Mutating a minibinder against a Marinobacterium esterase

The target was pimeloyl-[acyl-carrier protein] methyl ester esterase from Marinobacterium.

Target sequence: MSLYLEHHGNSGPELVLLHGWGLSSDIWAPVIDRLSPHYRLTLIDIPGLGKSAATENDSVAATAEALLEIAPQKALWIGWSLGGALALQVASVAPSRVSGLLMVAASPCFIQRDGWTSAMDSEVFEAFADGVALNPAKTLSRFAMLQTQGSQSARDELKQLKRVIAGAEPAALGSTLDLLREDLRPQLRALSVPTTLLLGLHDQLVPAALADAIAELNQAIEVQLFEHSAHLPFLAEPERFDAALNALAERSAEAVL

Starting minibinder: GMVRIRVEFEEFNEDSSRKIEEIYDVDADDDEALQAIQHRTFAKVINSEADEVDLEVTYEVID

All structures and outcomes here were predicted by computer, and none was checked in an experiment.

1. The first mutant combined Q35A and F42W in the binder's helix, and it ranked worse than the starting design. One mutation trimmed a polar side chain to a methyl group, while the other enlarged an aromatic ring. Neither design could be placed reliably on the target, so no contacts explained the result or showed which mutation was responsible. Both were dropped.

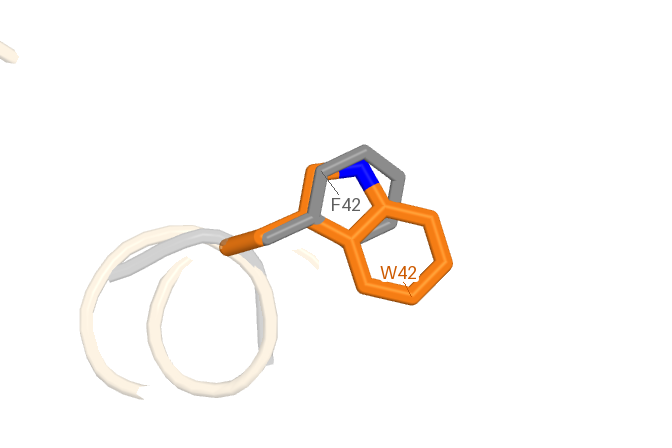
F42W, with the old binder overlaid on the mutant's position, the old side chain gray and the new one orange; target residues, blue in close-ups, are too distant to appear here. Only one of the repeated predictions is pictured each time, with dashes for its possible hydrogen bonds; the discussion ignores those that don't recur across predictions.

2. Y59A, in the binder's third strand, reduced predicted binding. It removed the whole tyrosine ring along with its hydroxyl. The binder's position on the target remained uncertain, so no particular contact could be blamed, although alanine generally suits a strand less well than tyrosine does. The starting design stayed in place.

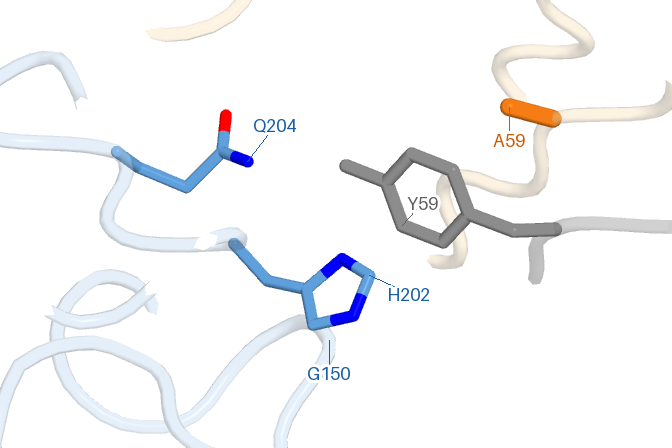
The binder's Y59A mutation, with target residues G150, H202 and Q204.

3. Y59F, at the same position, gave a poorer predicted binder than the starting design. Phenylalanine kept the ring and lacked only the hydroxyl, which suggested that the polar tip of tyrosine contributed something of its own. With no dependable placement before or after, that remained an inference. Y59 was retained.

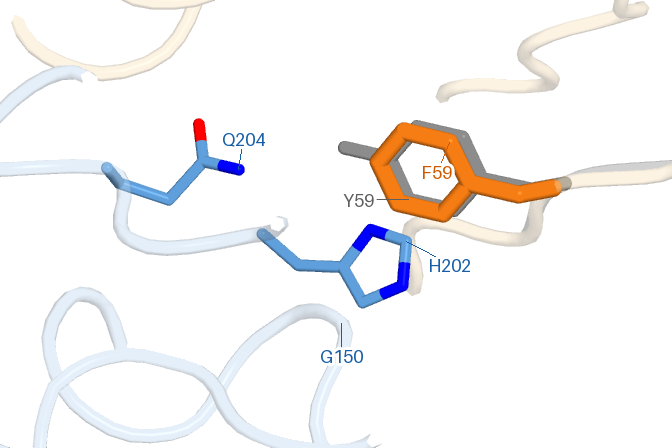
Y59F on the binder, shown beside G150, H202 and Q204 of the target.

4. Q35L in the helix and V57I in the third strand together improved predicted binding. The binder now took up a well-defined position on the target. Its L35 rested against target P207, a natural pairing of a nonpolar side chain with a proline ring. Its I57 lay against target Q149 and Q204 and hydrogen-bonded to Q149 through its backbone. Extra nonpolar surface may have helped at either site, but the two mutations were never separated. Both were carried forward in what became the best design so far.

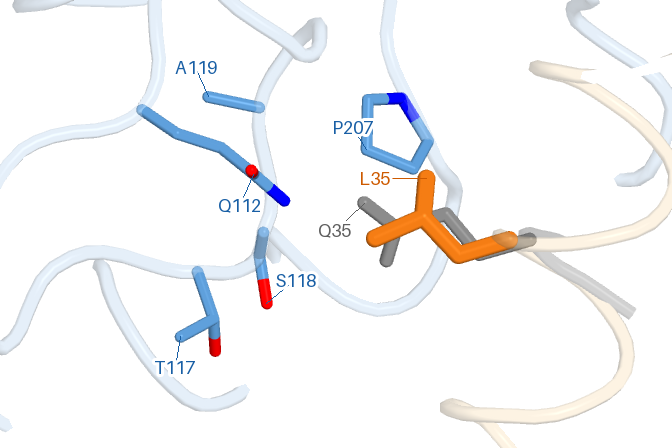
The binder's Q35L mutation, with target residues Q112, T117, S118, A119 and P207.

5. With V45W in the helix and A50W in the following loop, the next mutant ranked far worse than the best design so far. Binder V45 had nestled against target R142 and L146, with its backbone hydrogen-bonded to R142, and the backbone of binder A50 had bonded to target K138 and R142. With the tryptophans in place, the binder no longer had a reliable position. There was probably too little room for a large ring where the backbone came so close to the target, though either mutation could have been the cause. Neither was kept.

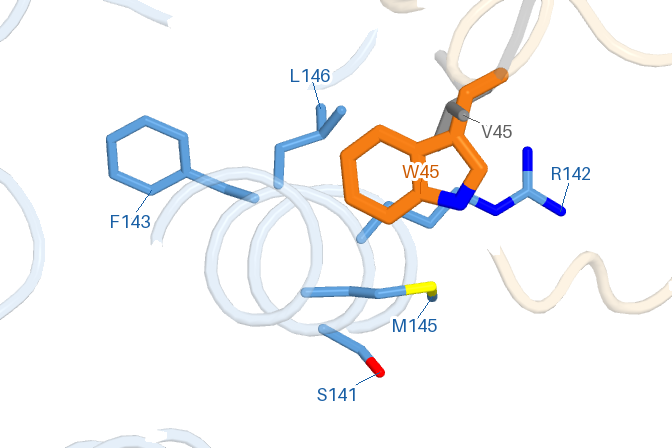
V45W, with the mutant overlaid on the earlier design's position, near target residues S141, R142, F143, M145 and L146.

6. V53Y, in the third strand, left predicted binding essentially unchanged. The tyrosine leaned on target R142 and M145 just as the valine had, while nearby binder L55 traded its contact with target M145 for one with L146. The site seemed to have room for a larger side chain without rewarding it, and V53 stayed.

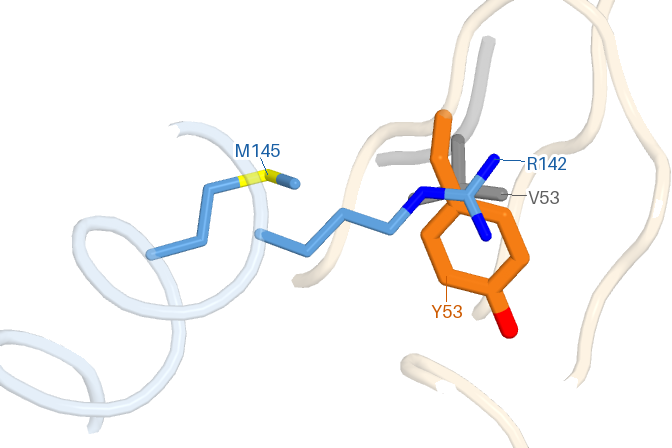
V53Y on the binder, alongside target residues R142 and M145.

7. Y59H was expected to hurt binding. In the best design so far, binder Y59 lay against target G150 and H202 and made a hydrogen bond to target Q204. With histidine there, the binder's placement became uncertain. Histidine is aromatic and can form hydrogen bonds, but it has a shorter reach. Taken with the alanine and phenylalanine mutants of the starting design, this suggested that the site favored both the ring and the hydroxyl of tyrosine, which was again retained.

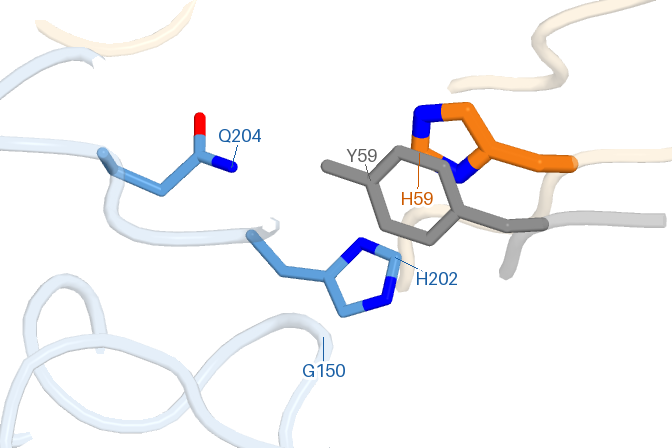
The binder's Y59H mutation, with G150, H202 and Q204 of the target.

8. L35E in the helix, paired with L55K in the third strand, made a poorer predicted binder. Binder L35 had covered target P207, while binder L55 had touched target M145 and Q149 and made a backbone hydrogen bond to Q149. In the mutant, the binder sat differently and neither new residue held a consistent contact. Charged groups are costly to pull out of water, which plausibly made them poor substitutes for interface leucines, but the share of each was unknown. Both leucines remained.

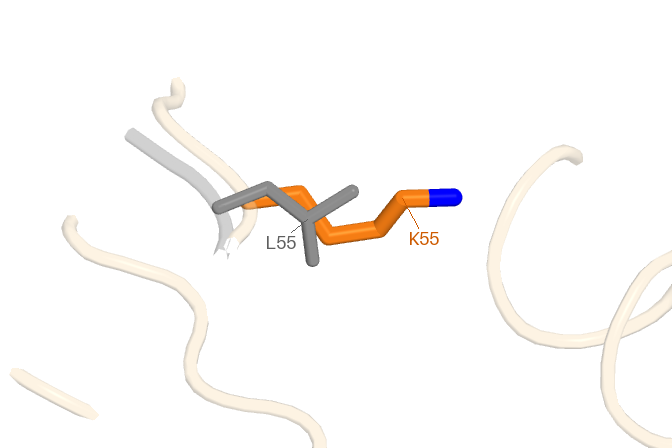
L55K, with the old binder overlaid on the mutant's position and no target residue near enough to draw.

9. E21L, in the binder's second strand, ranked better. Neither the glutamate nor the leucine made a lasting contact with the target, so the interface did not explain the gain. Removing a negative charge from a very acidic binder, or supporting its sheet with a nonpolar side chain, may have helped indirectly. E21L joined the best design so far.

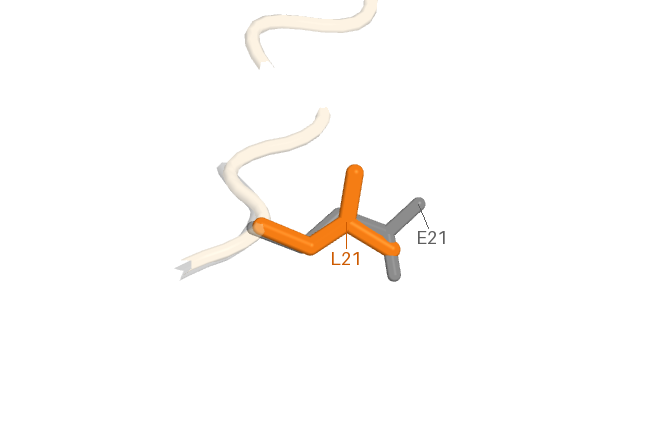
E21L on the binder, with no target residue close enough to be shown.

10. Predicted binding improved with E49P, in the loop between the binder's helix and third strand. Old and new residues alike only grazed target K138, so the contacts offered no clear reason. Proline restricts the backbone, and it may have steadied the loop next to binder A50, whose backbone bonded to target K138 and R142. The mutation was carried forward.

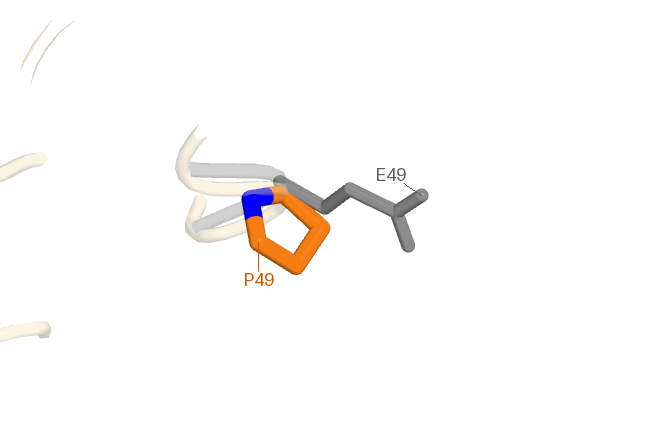
The binder's E49P mutation, with no target residue within drawing distance.

11. Q38K, in the helix, ranked about level with the best design so far. Like the glutamine, the lysine gave a hydrogen bond to the backbone of target D203 and rested against target Q204. Both side chains are long and end in a hydrogen-bond donor, and the added positive charge appeared to bring no further benefit. Q38 was kept.

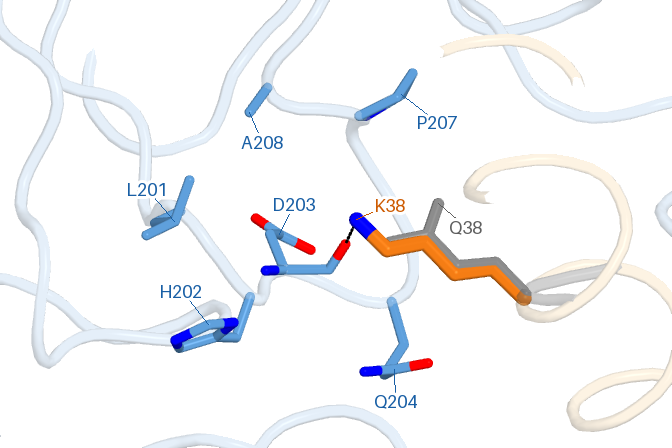
Q38K on the binder, among target residues L201, H202, D203, Q204, P207 and A208.

12. The helix mutation A43L produced a better predicted binder. Alanine had scarcely reached target V124, whereas leucine settled against it, probably filling out a nonpolar contact at that edge of the interface. Elsewhere, binder I57 gained a backbone-to-backbone hydrogen bond with target G150, and binder H39 lost its bond to the backbone of target A119, so the effect may not have been purely local. This mutant became the best design so far.

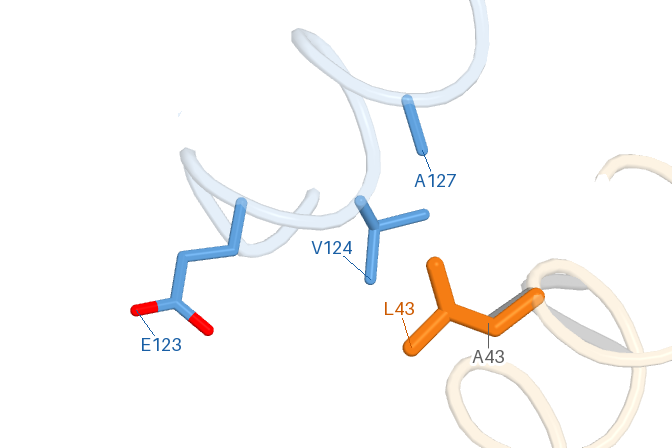
The binder's A43L mutation, with target residues E123, V124 and A127.

13. Q38D reduced predicted binding. Aspartate still touched target Q204, but the hydrogen bond to the backbone of target D203 was gone. Binder I57 also lost its backbone bond with target G150 and its contact with Q204. Aspartate is shorter than glutamine or lysine, normally has no side-chain hydrogen to donate, and would bring a negative charge close to target D203, any of which could have counted against it. The mutation was discarded.

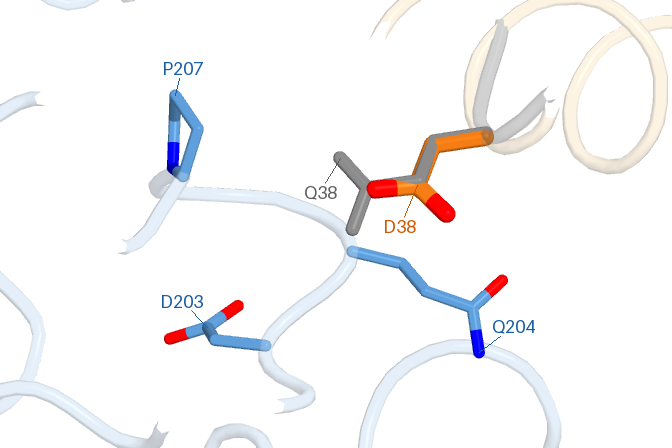
Q38D on the binder, next to D203, Q204 and P207 of the target.

14. Q38K came up again, now in the design carrying A43L, and predicted binding was about the same as without it. Lysine once more preserved the hydrogen bond to the backbone of target D203 and the contact with target Q204. Set beside the aspartate result, this supported the idea that reach and a donor group mattered here. The glutamine stayed.

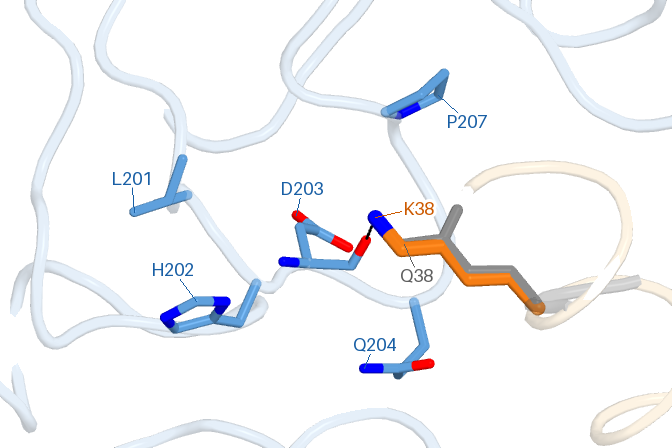
The binder's Q38K mutation, with target residues L201, H202, D203, Q204 and P207.

15. L55E, in the third strand, made a far poorer predicted binder. The leucine had been tucked against target L146 and Q149. Glutamate kept the backbone hydrogen bond to Q149 but lay against target M145 instead. The disturbance spread, as binder V45 gained a contact with M145, binder V53 lost its own, and binder I57 lost both its backbone bond with target G150 and its contact with target Q204. A charge was probably unwelcome beside this nonpolar patch, a reading that also fitted the earlier double mutant containing L55K. L55 was retained.

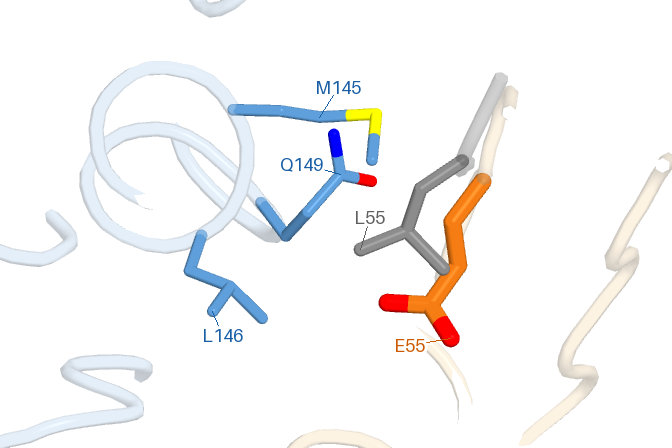
L55E on the binder, shown with target residues M145, L146 and Q149.

16. S16G in the second strand and D54N in the third were together expected to help binding. Binder position 16 had no persistent contact with the target before or after, and position 54 only brushed target M145 in both forms, leaving the gain unexplained by contacts. D54N removed a negative charge, as E21L and E49P had, but its effect could not be separated from that of S16G. Both mutations were kept.

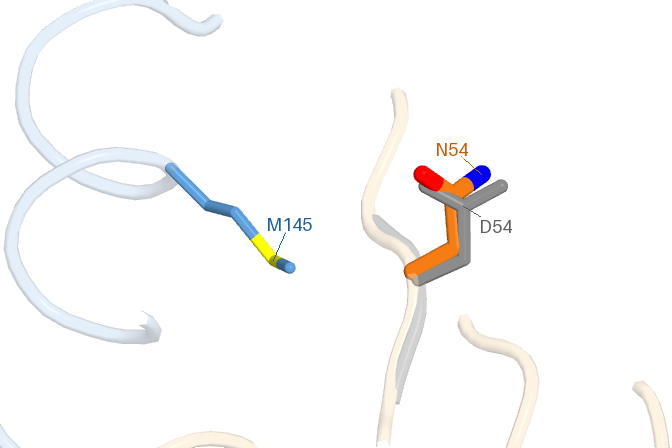
The binder's D54N mutation, with target residue M145.

That last mutant was the best design overall, and it ranked far better than the start, with a confidently predicted interface. It carried S16G, E21L, Q35L, A43L, E49P, D54N and V57I.

Final design: GMVRIRVEFEEFNEDGSRKILEIYDVDADDDEALLAIQHRTFLKVINSPADEVNLEITYEVID

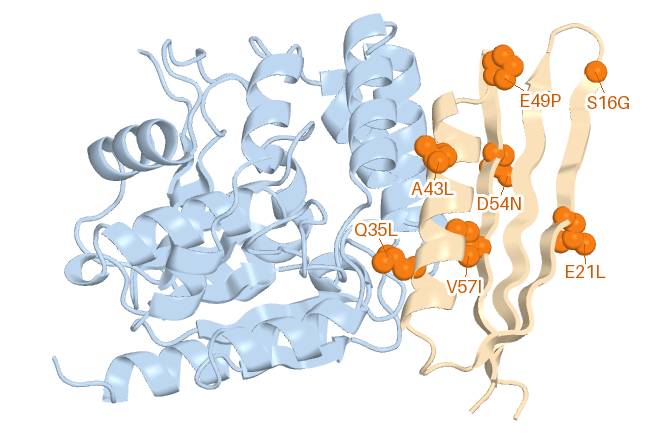
The whole final complex, with the target in pale blue, the binder in pale orange and the side chains that differ from the start as orange spheres.

Against this target, the predictions favored a helix with a largely nonpolar face. Binder F42 sat among target M120, V124, F128, L146 and L205, with binder I46 against F128 and L146. Binder H39 met target M120, D121 and V124 and bonded to the D121 backbone. Leucines suited binder position 43, against target V124, and position 35, against target P207, though the latter was only changed in pairs. Binder position 38 called for a long hydrogen-bond donor, glutamine or lysine, to reach the backbone of target D203.

Beyond that face, the favored designs held the backbone of binder V45, I46, S48 and A50 within hydrogen-bonding reach of target R142, with A50 also bonding to target K138. Along the third strand, they had valine or tyrosine at binder position 53, leucine at 55 against target L146 and Q149, isoleucine at 57 beside target Q149, G150 and Q204, and tyrosine at 59 bonding to target Q204.

The predictions argued against a charge at binder position 55, aspartate at 38, paired tryptophans at 45 and 50, and every replacement tried for Y59. They also favored several mutations that removed acidic binder residues with little or no target contact, although whether charge or the binder's own fold lay behind those gains remained open.